# Editing a minibinder against a Deinococcus DinB family protein

Our target is a DinB family protein from Deinococcus: MNRSAIYARNFESHRAALLDLYGQLPEDQGHFAAWDGGLSFIGQADHLSGSAGRLLSMIQGQAPGALPEASQSLTEARERLQQSMDAASQAMSAMSDEDLSRRVPAFGGREMPVAALLDAIIAHEAHHKGQVWVMARMVGVKPPMFVRMG

We start from this minibinder: SSEEEEALYQAQLRKLREQLLELVEEAAREMARSGGDSEAIAEIAKKTKAKIRASVHMFIILVDNPDEREVQALEQEMLAKVEEYEAEYQAQ

A model of the two together, with the target as the first chain:
Amino acid sequence: MNRSAIYARNFESHRAALLDLYGQLPEDQGHFAAWDGGLSFIGQADHLSGSAGRLLSMIQGQAPGALPEASQSLTEARERLQQSMDAASQAMSAMSDEDLSRRVPAFGGREMPVAALLDAIIAHEAHHKGQVWVMARMVGVKPPMFVRMG
Amino acid sequence: SSEEEEALYQAQLRKLREQLLELVEEAAREMARSGGDSEAIAEIAKKTKAKIRASVHMFIILVDNPDEREVQALEQEMLAKVEEYEAEYQAQ
Repeated sequence: MNRSAIYARNFESHRAALLDLYGQLPEDQGHFAAWDGGLSFIGQADHLSGSAGRLLSMIQGQAPGALPEASQSLTEARERLQQSMDAASQAMSAMSDEDLSRRVPAFGGREMPVAALLDAIIAHEAHHKGQVWVMARMVGVKPPMFVRMG
Repeated sequence: SSEEEEALYQAQLRKLREQLLELVEEAAREMARSGGDSEAIAEIAKKTKAKIRASVHMFIILVDNPDEREVQALEQEMLAKVEEYEAEYQAQ
């Protein structure tokens, strides 16, 4: 399995577990947030859907789209999580080893290899998923395994 | 406290603004030095906009729970400044 397929699989293992959890959340809990000013379940999902797509647009030399309106429901937010996983996985899987080594602007105009930015996407996914896992227990939902195996 | 968290966030946002303005001003200086070369001016603008977008993206990822609409508004402001300089120097 080439390097890009490993990144895509790692991203998918986190996002797929997140999608499983979102399928378990009661629809009326969408606006729950764990602290004042924190992201709700809908906010967490919208943030992850947007952030992954934005980074991949930047890597591909494309301008990101306009910031969409907030999802109106957990069902809509989950659909966006699925769509962004499909898009990000496809983009990652299409990268060659040469693409992964290519340096792109990051961090205040500094450059870093695309591979490092993909590591950042995966770490960012895990960071917010961890918040969501705690939030789920706060509303009485037992989360699944935090990564999808296989 | 929430007041301390908000103050920290606003300091981080001010630092991002300063960094983006520096990118814009360096772009303007490079365009001025281009001698009116239309292709060079366009390339400077393209590269500078890419740096602005990358810096904003990394801010959104690294800062916990940023106000994404506020940060995107700052991004658009800075991209517009680059486009204004590009138009100015292309008109020379």

Every structure here is predicted, and every verdict on binding is computed from those models rather than measured.

## The binder's second and third helices

We begin with Ile61Glu, in the binder's second helix, where the isoleucine rests against target His124. Computed against the starting sequence, our working design, the edit is strongly negative for binding. No reliable pose emerges, perhaps because a charge is costly where a hydrophobic side chain used to pack. We keep the isoleucine.

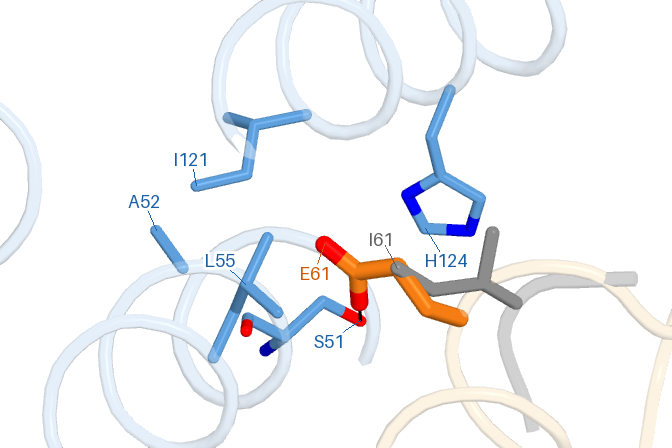
Ile61Glu, with the old side chain gray, the new one orange, and target residues including Leu55, Ile121 and His124 blue. Each close-up shows one of several predicted models, with close polar atoms joined by dashes; the text counts only contacts that most of the models share.

Round two, Glu75Asp, shortens a third-helix residue that forms a salt bridge with target Arg54. Versus the working design, this variant is predicted to be about as good a binder. The aspartate finds no lasting partner, so the bridge seems dispensable, or offset by contacts gained elsewhere. Glutamate stays.

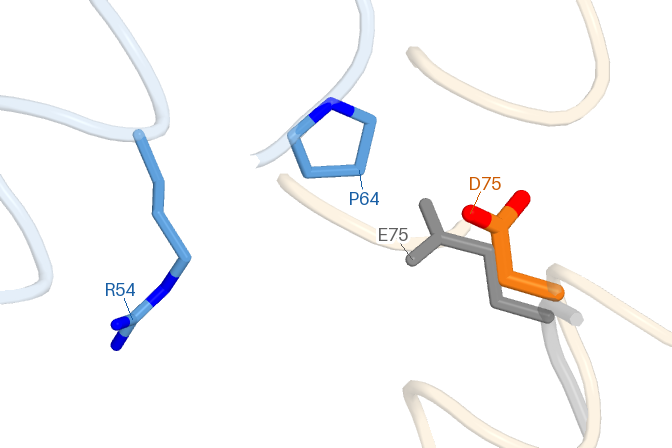
Glu75Asp, with target Arg54 and Pro64.

Round three combines Lys51Asn, Ile61Asn and Asp64Tyr. The lysine lies against target Pro105 and Gly109, the isoleucine against His124, and the loop aspartate grazes His127, His128 and Gln131. Predicted binding trails far behind the working design, and we discard the set. There is no dependable pose. Losing binder Ile61 again is suspicious, but we cannot separate the edits.

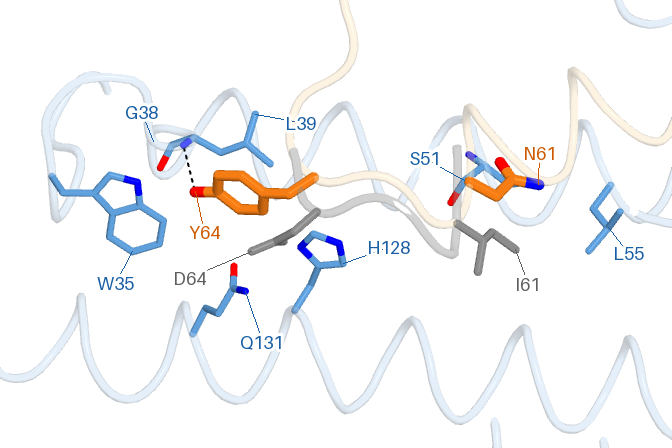
Ile61Asn and Asp64Tyr, with target residues including Trp35, Leu55, His128 and Gln131.

In round four we modify the binder through His57Arg, replacing a second-helix ring that leans on target Arg54 and Leu55. Modelled affinity holds roughly steady. The arginine meets target Met58 and the binder shifts, gaining contacts with target Trp35 and Asp36 while losing others. These changes may cancel out, and we keep histidine.

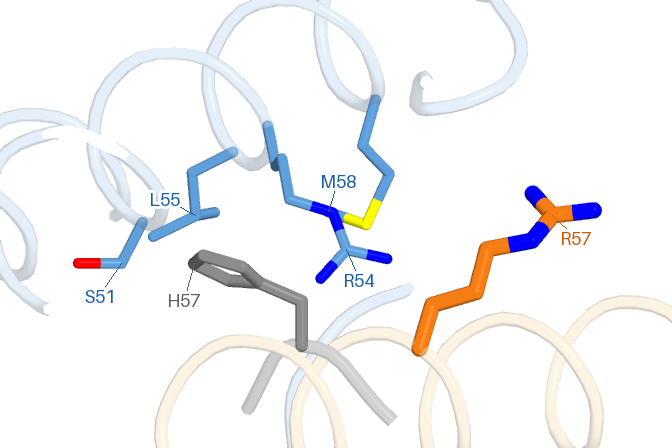
His57Arg, with target Ser51, Arg54, Leu55 and Met58.

Next comes Arg69Ser. This third-helix arginine touches target Leu67 and hydrogen-bonds to the backbone of target Pro68. Under this edit, predicted binding is essentially unaffected. Serine makes no consistent contact, but the pose moves, and new hydrogen bonds to target Trp35 and Asp36 may compensate. The working design stands.

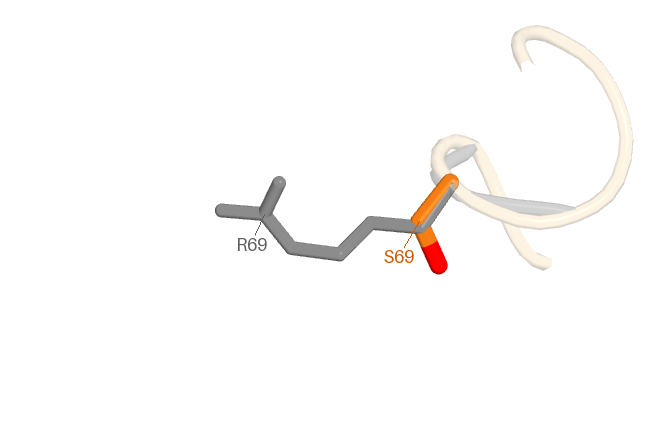
Arg69Ser, with the old binder laid onto the new pose and no target residue near enough to draw.

Round six pairs Lys51Gln with Asp64Ala, revisiting the lysine on target Pro105 and Gly109 and the aspartate near target His127, His128 and Gln131. The pair likely makes a looser binder, by our predictions, so we drop it. Its placement is too uncertain to explain why, though evidently at least one edit hurts even with binder Ile61 intact.

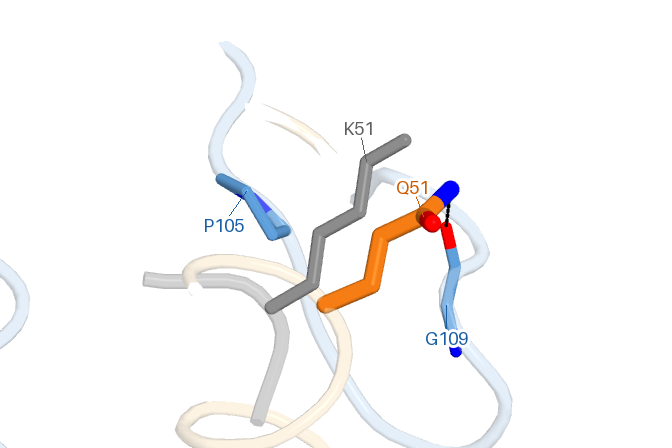
Lys51Gln, with target Pro105 and Gly109.

Round seven is Arg53Trp, in the second helix, where the arginine lies along target Ala63 and Pro64. The computed outcome against the working design is strongly positive for binding. Tryptophan keeps those partners, adds target Met58, Gly61 and Gln62, and hydrogen-bonds through its backbone to target Arg54. A broad, rigid ring plausibly covers this loop better than a flexible, charged chain. We carry it forward.

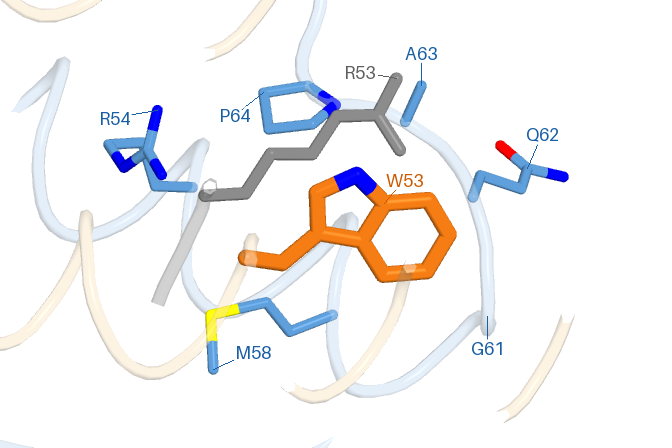
Arg53Trp, with target Arg54, Met58 and the loop from Gly61 to Pro64.

## Around the target's Pro105 strand

Round eight brings Ala54Val, Met58Ile and Ile60Asp. On the target, the alanine currently touches Val104, the methionine Ala106, Met112, Leu117 and Ala120, and the isoleucine Arg54. Versus the working design, this variant is expected to be much the weaker binder, and we leave it. It has no convincing pose. Branched side chains might crowd the strand, or aspartate might forfeit hydrophobic packing.

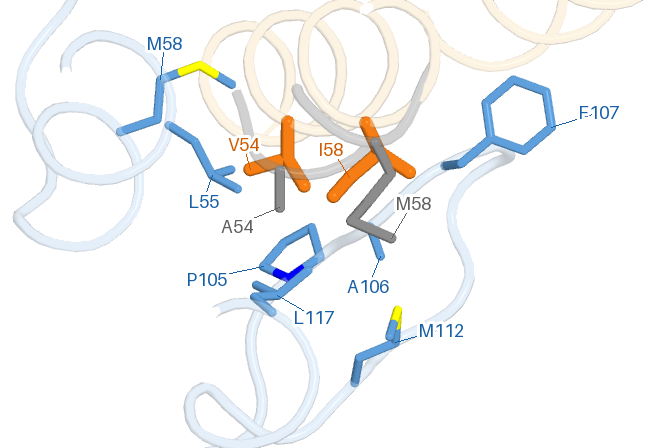
Met58Ile and Ala54Val, with target residues including Pro105, Phe107, Met112 and Leu117.

Round nine tries Lys51Ile, Glu75Lys and Gln76Tyr. The lysine contacts target Pro105, the glutamate pairs with target Arg54, and the glutamine brushes target Pro64. Modelled binding falls far short of the working design, so none is kept. We get no trustworthy contacts, but placing a positive charge opposite that arginine is one plausible cause.

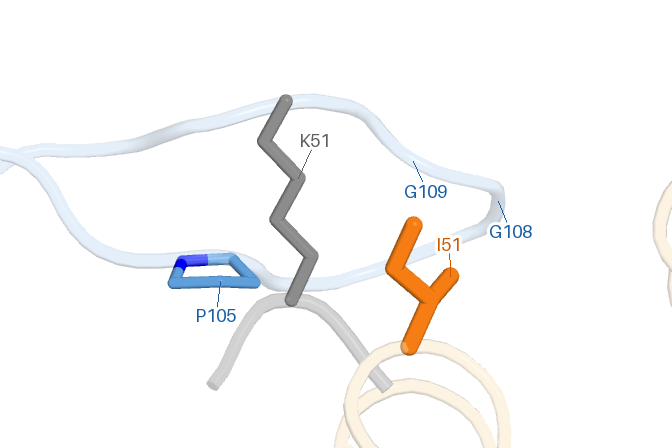
Lys51Ile, with target Pro105, Gly108 and Gly109.

In round ten we alter the first helix through Gln19Met and Leu23Phe, whose original residues touch target Gly108 and Pro105, respectively. Predicted affinity rises. Methionine reaches target Phe107 as well as Gly108, and phenylalanine settles against Gly108. More nonpolar surface over an aromatic ring and a glycine probably helps, though the credit belongs to the pair. Both join the working design.

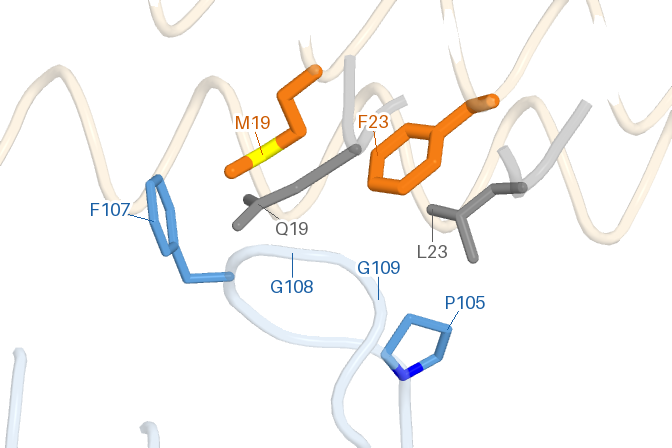
Gln19Met and Leu23Phe, with target Pro105, Phe107, Gly108 and Gly109.

## Target His47 and the Leu67 loop

Round eleven couples Ala50Gly with Arg69Ile. The alanine skims target Pro105, while the arginine holds target Leu67 and the Pro68 backbone and now forms a salt bridge with target Glu69. Under these edits, computed binding is worse. Glycine still skims the proline, but isoleucine retains only the leucine contact. Lost polar bonds, a floppier helix or both could be responsible; remember that serine was tolerated at binder position 69 earlier. We keep neither.

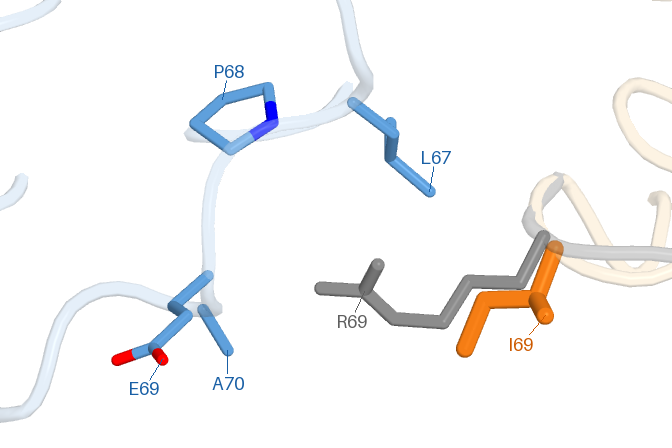
Arg69Ile, with target Leu67, Pro68, Glu69 and Ala70.

Round twelve, Glu68Asn, replaces a third-helix glutamate that hydrogen-bonds to target His47. It is predicted to make the binder far looser than the working design, and we reject it. Asparagine hardly reaches the histidine, and binder Arg69 loses its hold on target Leu67 and Pro68. A neutral amide may be a poorer partner for this histidine than a carboxylate.

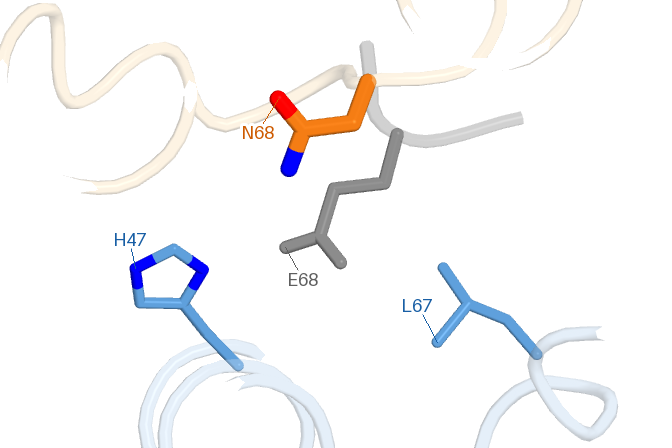
Glu68Asn, with target His47 and Leu67.

Round thirteen combines Phe59Met, Glu68Thr and Gln72Leu. The phenylalanine lightly touches target Phe107, the glutamate bonds to target His47, and the glutamine both packs against target Leu67 and bonds to its backbone. Computed against the working design, the outcome is negative for binding. Methionine has no regular partner, threonine only grazes His47 and Leu67, and leucine keeps the packing without the bond. The missing hydrogen bonds are a likely cause, and we set all three aside.

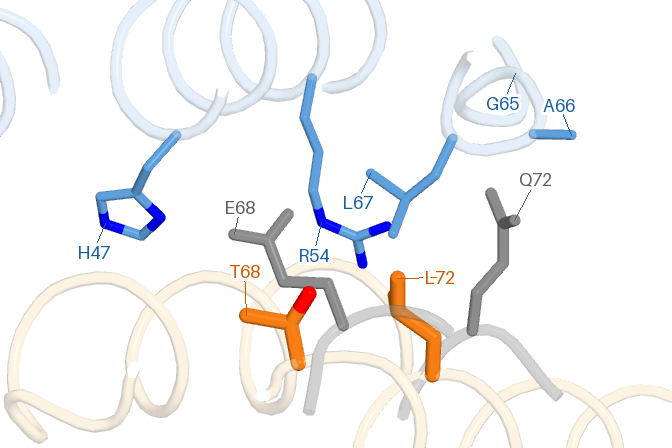
Gln72Leu and Glu68Thr, with target residues including His47, Arg54 and Leu67.

Round fourteen is Glu68Asp, again replacing the partner of target His47. Versus the working design, the prediction makes this the stronger binder. Aspartate keeps the hydrogen bond and also packs against the histidine, while binder Asp64 gains bonds to target His127 and Gln131. Since similarly sized asparagine fared badly, charge probably matters, with the shorter acid allowing a closer fit. We adopt it.

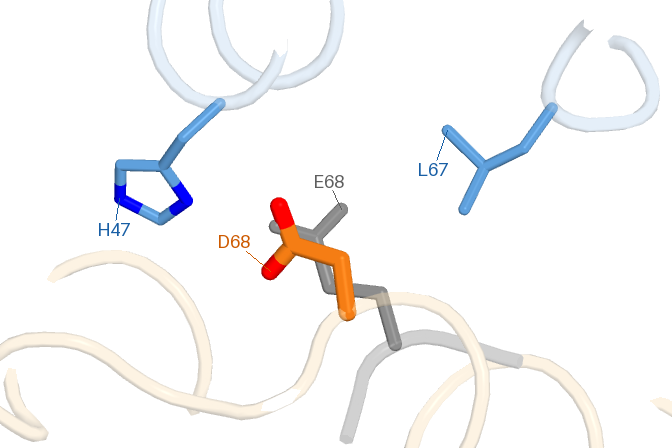
Glu68Asp, with target His47 and Leu67.

Round fifteen brings Lys47Gln, Ala54Gly and Gln72Glu. The lysine has no stable target contact, the alanine now sits against target Pro105 and Ala106, and the glutamine against target Leu67. Predicted binding surpasses that of the working design, and we take all three. Binder Gln47 remains unengaged, Gly54 makes only glancing contacts, and Glu72 adds a hydrogen bond to the target Leu67 backbone. Binder Ser55 also gains one to the target Ala106 backbone, perhaps because glycine makes room, although no edit is tested alone.

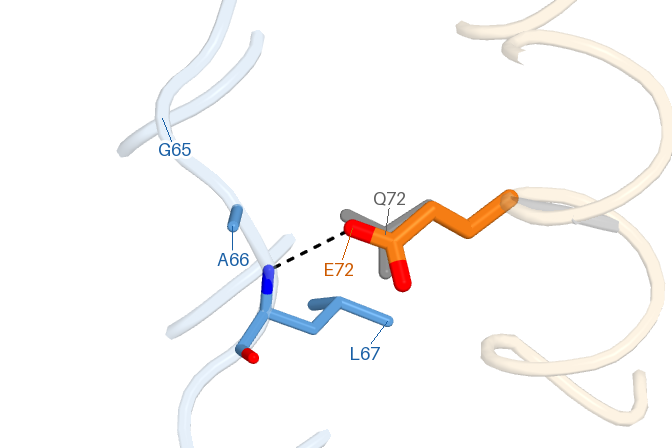
Gln72Glu, with target Gly65, Ala66 and Leu67.

## The whole interface

Our best design carries Gln19Met, Leu23Phe, Lys47Gln, Arg53Trp, Ala54Gly, Glu68Asp and Gln72Glu. Its interface is confidently modelled, and it is predicted to bind far better than the start.

Here is its sequence: SSEEEEALYQAQLRKLREMLLEFVEEAAREMARSGGDSEAIAEIAKQTKAKIWGSVHMFIILVDNPDDREVEALEQEMLAKVEEYEAEYQAQ

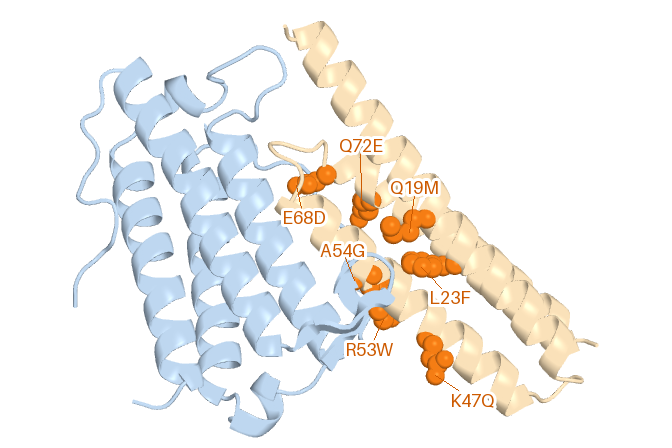
The final complex, with the target pale blue, the binder pale orange and side chains that differ from the start as orange spheres.

So what does this target want? The predictions most clearly favor tryptophan at binder position 53, spread over the target's Gly61 to Pro64 loop, and an acid at binder position 68, preferably aspartate, facing target His47. They also favor keeping hydrophobic binder Ile61 against target His124.

From grouped edits, they support binder Met19 with Phe23 around target Phe107 and Gly108, and binder Gln47, Gly54 and Glu72 together. Binder positions 57, 69 and 75 each tolerate the one substitution tried alone.

The predictions argue against glutamate at binder position 61 and a neutral replacement at 68. More tentatively, they favor leaving binder Lys51, Met58, Ile60 and Asp64 in place and avoiding a charge reversal at 75, since those changes were seen only in combinations that lost ground.